Substitutions in a minibinder against MSS4

The starting design was a 67-residue minibinder, modelled with its first strand paired to a strand of the target and its second helix lying alongside. The target was the guanine nucleotide exchange factor MSS4 from Braconidae, possibly just one domain of it.

Target sequence: MMSAVIENDRETKCDANGKNNSRICCKFCPSVILNQGATTLVTHEFILPHMHPKNKDDDGQVDTINDYWLVEDMYTFENISVTKTVDNIKYLACADCEIGPVGYMDLDTKKSYVAISRVLYKDKT

Starting design: QLEAALEILRKAFKAESDAEARQLFEELLEELSPRKDSYFTFSRTDKRVAIREGGRELRFRFKNLDQ

This is the structural model for those sequences.
């Protein structure tokens, strides 16, 4: 069964069509990652390293994250950086400040997953 | 080597439709998949793509990304 967290997120972060109801933005700079209406929520367990700046070793700490914005193909992004490969995925980071991972890209399907907890949400006003 | 990725980017820069550009970016990802240390930055806001590997960075600007 879908967790109570994902059900609340669908009600607060999605429009009637299941798409994001606001812009999805970097936590650390003004960069817009995904425009309003670009993506949908999915539940998908994945382990991501803690967010860290470019060219800094991660500290070996990870988060298990279960809720993501699914991006069907890369052309959907407004601004994104596709970074190093680990196993069969590439990590995603902010295009402008390069802090990440904000999510990952599956290299078999070419679908991308942006963690709902690693971004900010801004209205188009 | 980055030469194949650069050729794909040159074609994407000349693409005449969103569908063609989308396909070329998919080909680009297939080319970059085995390259563990290649970074690819896509900016619709700045109408720019960049590929960075090691100390090299190559940047392209194109006009038709968000038409």
């Amino acid at each position: 069964m879908m967790s109570a967290v994902i059900e609340n997120d669908r009600e607060t972060k999605c429009d009637a069509n299941g798409k994001n109801n606001s812009r999805i933005c970097c936590k650390f700079c003004p960069s817009v990652i995904l425009n309003q209406g670009a993506t949908t929520l999915v539940t998908h367990e994945f382990i991501l390293p803690h967010m860290h700046p470019k060219n800094k070793d991660d500290d070996g700490q990870v988060d298990t994250i279960n809720d993501y914005w699914l991006v069907e193909d890369m052309y959907t992004f407004e601004n994104i950086s596709v970074t190093k490969t680990v196993d069969n995925i590439k990590y995603l980071a902010c295009a402008d400040c390069e802090i990440g991972p904000v999510g990952y890209m599956d290299l078999d399907t070419k679908k991308s997953y942006v963690a709902i907890s690693r971004v900010l949400y801004k209205d188009k006003t | 080597q980055l030469e194949a990725a650069l050729e794909i980017l040159r074609k994407a820069f000349k693409a005449e439709s969103d569908a063609e550009a989308r396909q070329l970016f998919e080909e680009l990802l297939e080319e970059l998949s085995p390259r563990k240390d290649s970074y690819f930055t896509f900016s619709r806001t700045d109408k720019r793509v960049a590929i960075r590997e090691g100390g090299r960075e190559l940047r392209f600007r194109f006009k038709n990304l968000d038409q």

All structures and binding outcomes here were computed, and none was measured.

The binder's Phe40 and Phe42 made backbone hydrogen bonds to the target's Val82 and Ile80. Its Asp18, Ala21, Arg22, Phe25 and Leu65 surrounded the target's Tyr75, while the loop before its strand reached the target's Thr85 and Lys90. Each step modified the working design, meaning the best one so far.

1. R22K+L29S+S38N underperformed the starting design in silico and was dropped. Lys22 kept the salt bridge to the target's Asp73, and Asn38 still hydrogen-bonded to its Lys90. Leu29 had rested against the target's Met74, Met105 and Lys110, a patch that serine hardly reached. Losing this hydrophobic cover was a plausible cause, though a backbone bond to the target's Thr85 also disappeared.

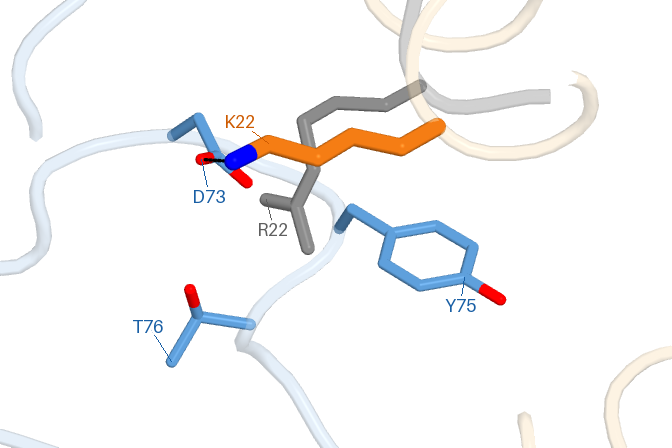
R22K near the target's Asp73, Tyr75 and Thr76, with the old side chain gray, the new one orange and target residues blue. The close-ups each come from a single predicted structure, whose polar contacts are dashed; some don't hold up in repeat predictions, and the text doesn't count them.

2. F40L outperformed the starting design in silico and became the working design. Leucine kept the backbone pairing with the target's Val82 and the contact with Met74, but no longer packed against Val82. On the helix, the binder's Glu30 gained contact with the target's Lys110. The smaller side chain may have let the two surfaces settle together better.

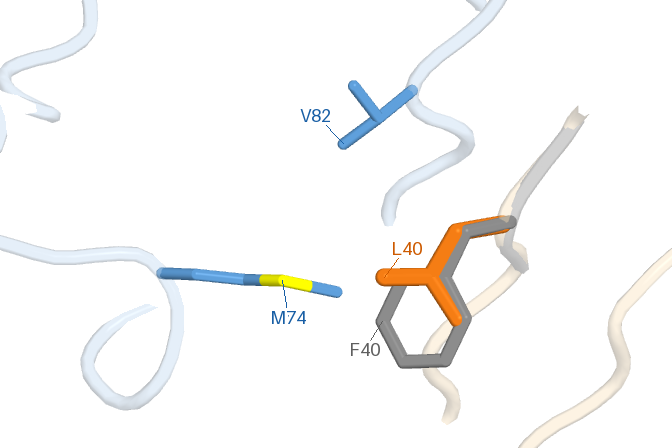
F40L beside the target's Met74 and Val82.

3. T41F made no clear computed difference and was not kept. Threonine had hydrogen-bonded to the target's Ser81 and touched Ala95, whereas phenylalanine lay across Ser81, Ala95 and Glu98. The extra packing may simply have offset the lost bond.

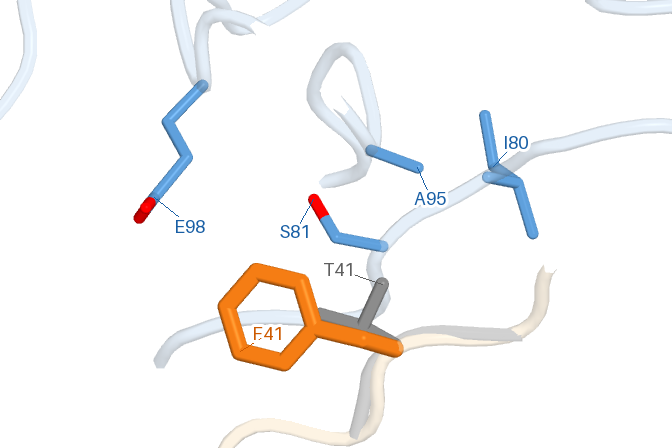
T41F with the target's Ile80, Ser81, Ala95 and Glu98.

4. With R44K+L65W, the prediction stayed about level, and neither substitution was adopted. Arg44 had bonded to the backbone of the target's Tyr75 and Phe77, and lysine retained only the first of these. Trp65, like leucine, lay against the target's Tyr75 and hydrogen-bonded to it. The binder's Thr41 lost its bond to the target's Ser81.

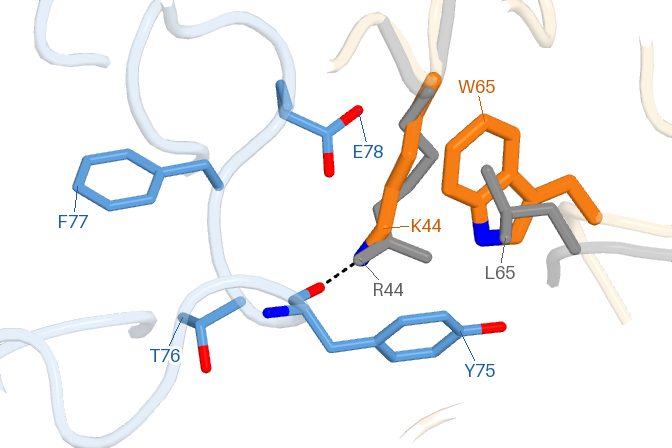
R44K and L65W around the target's Tyr75, Thr76, Phe77 and Glu78.

5. F42R+S43E underperformed by a wide margin in silico and was discarded. Phe42 had nestled among the target's Met74, Tyr75 and Phe77, and Ser43 had bonded to its Asn79. The variant could not be placed reliably, so its contacts were unknown. Putting a charge into a hydrophobic site would be costly, but the glutamate could also have contributed.

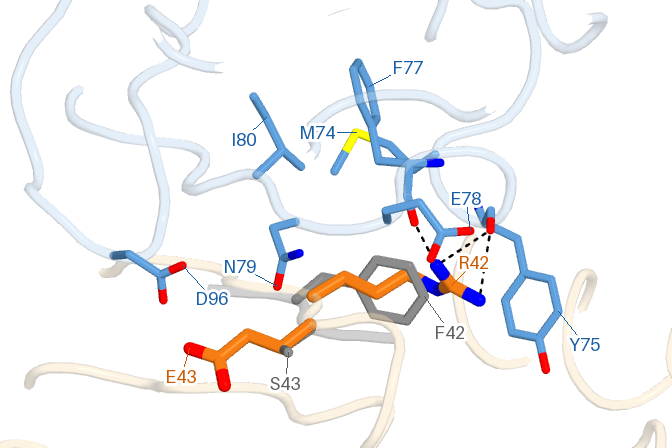
F42R and S43E with the target's Met74, Tyr75, Phe77, Glu78, Asn79, Ile80 and Asp96.

6. E26A+T41I+D46Y outperformed the working design in silico, and all three were carried forward. Glu26 had only grazed the target's Lys110, and alanine made no lasting contact. Ile41 gave up the bond to the target's Ser81 but stayed against Ala95. Tyr46 scarcely reached the target's Asp96, yet it replaced an aspartate that had sat close to that like charge. The binder's Thr45 also gained a backbone bond to the target's Asn79. Relief of repulsion was a reasonable explanation, although no substitution was tested alone.

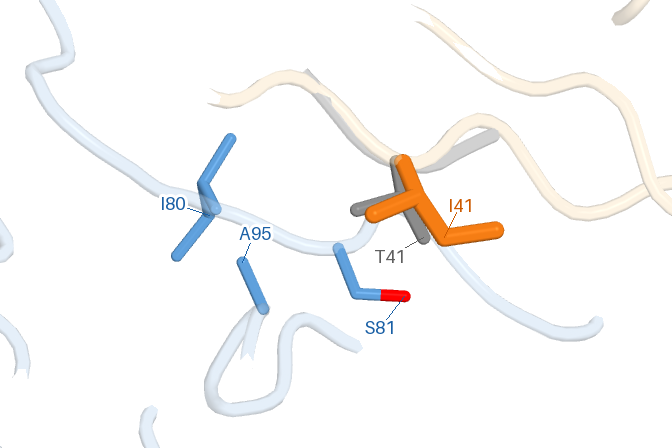
T41I next to the target's Ile80, Ser81 and Ala95.

7. Next came A26R+Y39I, which outperformed in silico and became the new working design. Arg26 formed a salt bridge with the target's Asp73, giving that carboxylate a second partner alongside the binder's Arg22. Ile39 touched the target's Thr83 but gave up tyrosine's contact with Lys84. Both the charge pair and isoleucine's preference for strands could have helped.

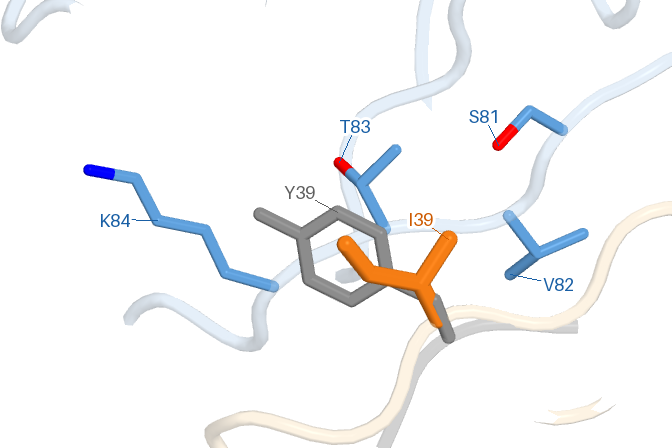
Y39I alongside the target's Ser81, Val82, Thr83 and Lys84.

8. L29Y+R44S+Y46W was set aside after underperforming heavily in silico. Tyr29 added the target's Val82 to leucine's contacts, and Trp46 hydrogen-bonded to its Asp96. Ser44, however, lost arginine's bonds to the target's Tyr75, Phe77 and Asn79. The binder's Asp18 and Ala21 also stopped packing against Tyr75. A looser hold around that tyrosine probably outweighed the additions, whether the short serine or the bulkier rings caused it.

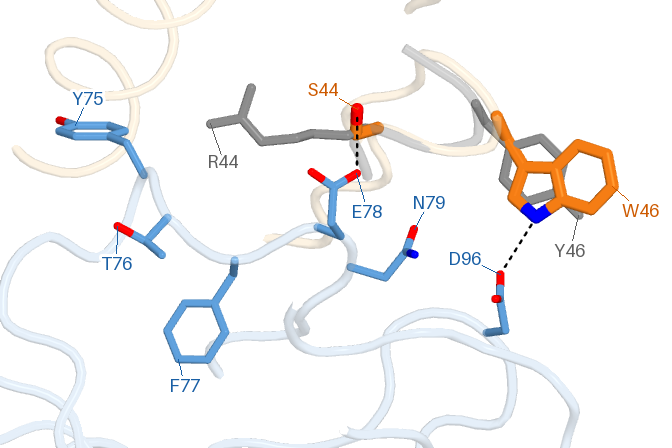
R44S and Y46W with the target's Tyr75, Thr76, Phe77, Glu78, Asn79 and Asp96.

9. R35Q+K36E underperformed in silico, leaving the working design unchanged. Both residues kept their backbone bonds, to the target's Lys90 and Thr85 respectively, but Glu36 lacked lysine's packing against Thr85. That small change explained little. The loop also lost two positive charges and gained a negative one, which may have mattered.

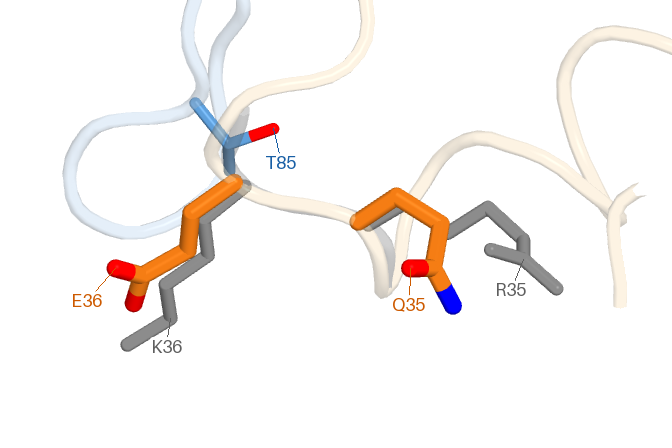
K36E and R35Q near the target's Thr85.

10. The single substitution L32Y underperformed in silico and was not retained. Leucine had only brushed the target's Lys90, whereas tyrosine packed against Val82 and Lys90 and bonded to the backbone of Val82 and Thr83. Meanwhile the binder's Glu30 and Ser33 lost contact with the target's Lys110 and Leu107, and the binder's Arg44 lost its bond to the target's Asn79. The ring seemed to win its contacts by shifting the rest of the interface.

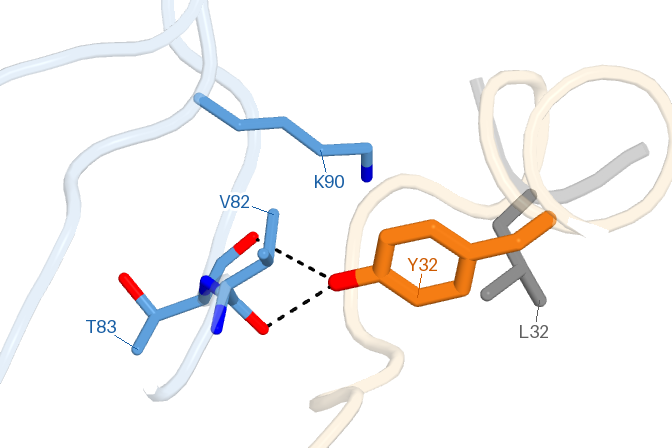
L32Y among the target's Val82, Thr83 and Lys90.

11. I41Y+Y46K+Q67N roughly matched the working design in silico and was not taken up. Tyr41 left the target's Ala95 for Ser81 and Glu98, hydrogen-bonding to the latter. Lys46 formed a salt bridge with the target's Asp96, and Asn67 just reached its Glu78. In exchange, the binder's Arg52 lost its salt bridge to the target's Glu98, and two backbone bonds to the target's Asn79 disappeared. Gains and losses apparently cancelled.

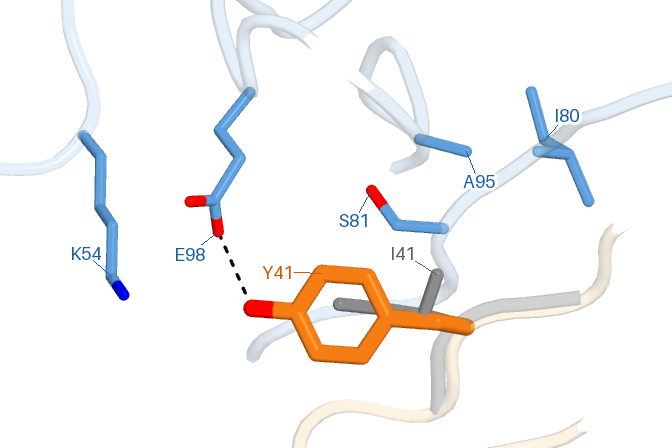
I41Y with the target's Lys54, Ile80, Ser81, Ala95 and Glu98.

12. In silico, F25L+R26T+I39L underperformed, so it went no further. Leu25 still touched the target's Met74 and Tyr75, and Leu39 its Thr83, but Thr26 could not replace the salt bridge to Asp73. Contacts with the target's Lys110 and Thr85 were also lost. The result fitted a useful role for Arg26 without separating it from the effects of the two leucines.

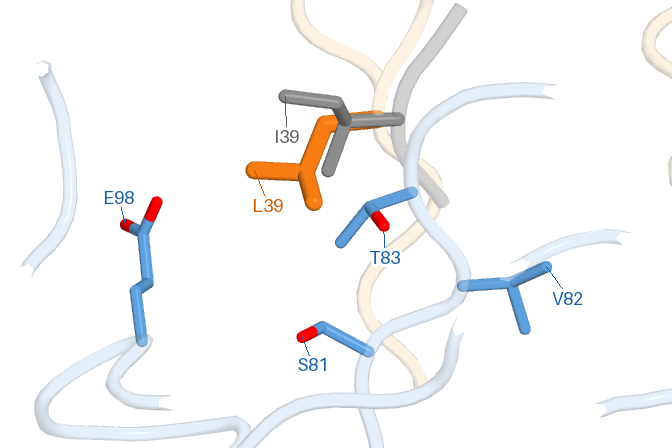
I39L beside the target's Ser81, Val82, Thr83 and Glu98.

13. K36Q on its own was neutral in silico, and lysine stayed. Glutamine preserved the backbone bond to the target's Thr85 while losing the packing against it. Neither that packing nor this positive charge seemed essential, which pointed to R35Q or the added acid in step 9.

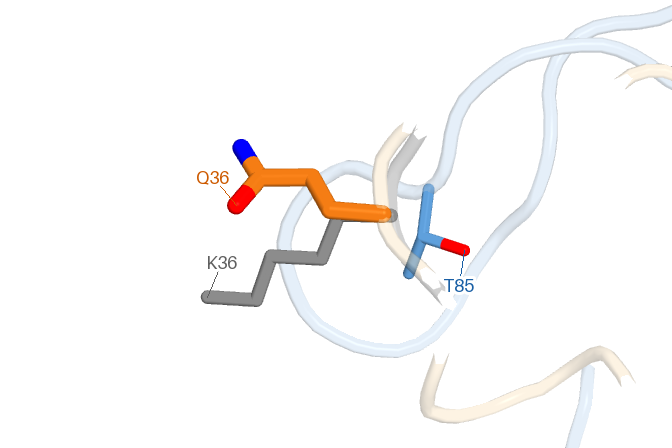
K36Q next to the target's Thr85.

14. R35Q+K36L+I39F underperformed sharply in silico and was dropped. Gln35 lost the backbone bond to the target's Lys90, although it had kept it in step 9. Leu36 retained lysine's contacts with the target's Thr85, and Phe39 touched both Thr83 and Lys84. The contacts hardly accounted for so large a decline, but Arg35 had again been replaced and Ile39 had again been changed.

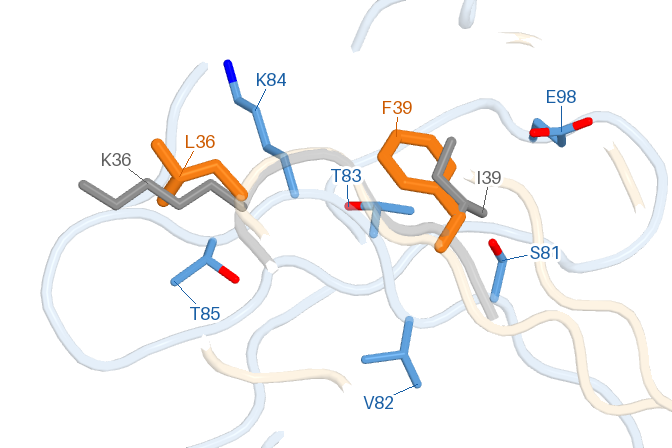
I39F and K36L with the target's Ser81, Val82, Thr83, Lys84, Thr85 and Glu98.

15. For R26M+R35E+K36R the computed underperformance was also large, and the working design stood. Met26 lay against the target's Asp73 and Lys110 without forming a salt bridge, and the binder's Leu29 lost contact with the target's Met74. Glu35 and Arg36 kept the loop's backbone bonds. Losing the charge pair at position 26 and reversing the charge at 35 could each have contributed.

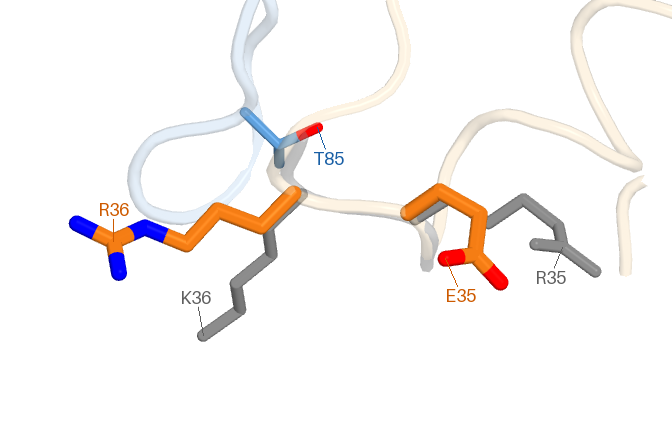
K36R and R35E near the target's Thr85.

16. L29I+R44K performed on a par with the working design in silico and was not adopted. Ile29 covered the target's Met74, Met105 and Lys110 as leucine had. Lys44 kept its hold on the target's Tyr75 and Glu78 but lost the bonds to Phe77 and Asn79. As in step 4, a long basic side chain seemed sufficient there.

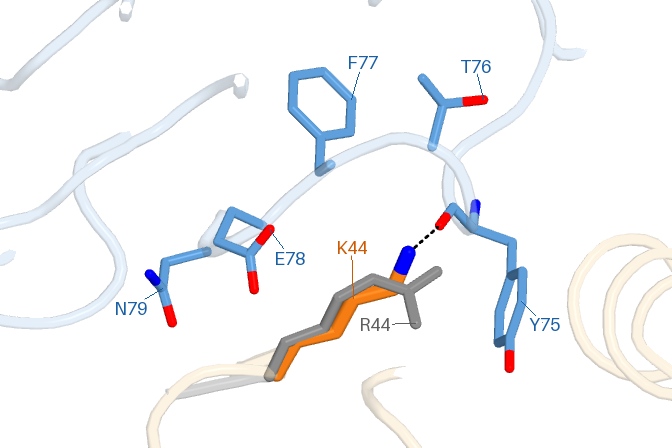
R44K with the target's Tyr75, Thr76, Phe77, Glu78 and Asn79.

The best design overall came from step 7 and carried E26R+Y39I+F40L+T41I+D46Y relative to the start. It far outperformed the starting design in silico, and its interface was predicted with confidence.

Final design: QLEAALEILRKAFKAESDAEARQLFRELLEELSPRKDSILIFSRTYKRVAIREGGRELRFRFKNLDQ

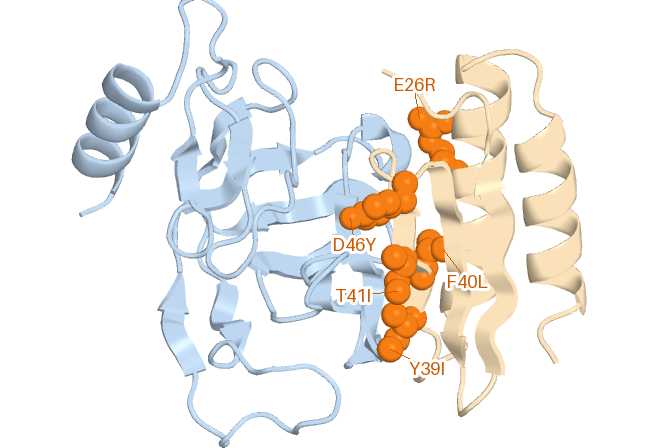
The whole final complex, with the target pale blue, the binder pale orange and side chains that differ from the start as orange spheres.

For this target, the predictions favored a strand paired with its Ile80 and Val82, together with hydrophobic cover over its Met74, Tyr75 and Phe77. On the binder, that meant retaining Phe25 and Phe42, with leucine preferred to phenylalanine at 40 and leucine or isoleucine at 29. They also favored basic residues at 22 and 26 facing the target's Asp73, arginine or lysine at 44, and a nonacidic residue at 46. Isoleucine suited 39, while 41 accepted several side chains and 36 tolerated glutamine.

The predictions argued against tyrosine at 32. With less certainty, because the substitutions came in groups, they also disfavored serine at 29 or 44, charges at 42 and 43, and replacing Arg35. Extra contacts brought no predicted benefit when existing ones were given up to make them.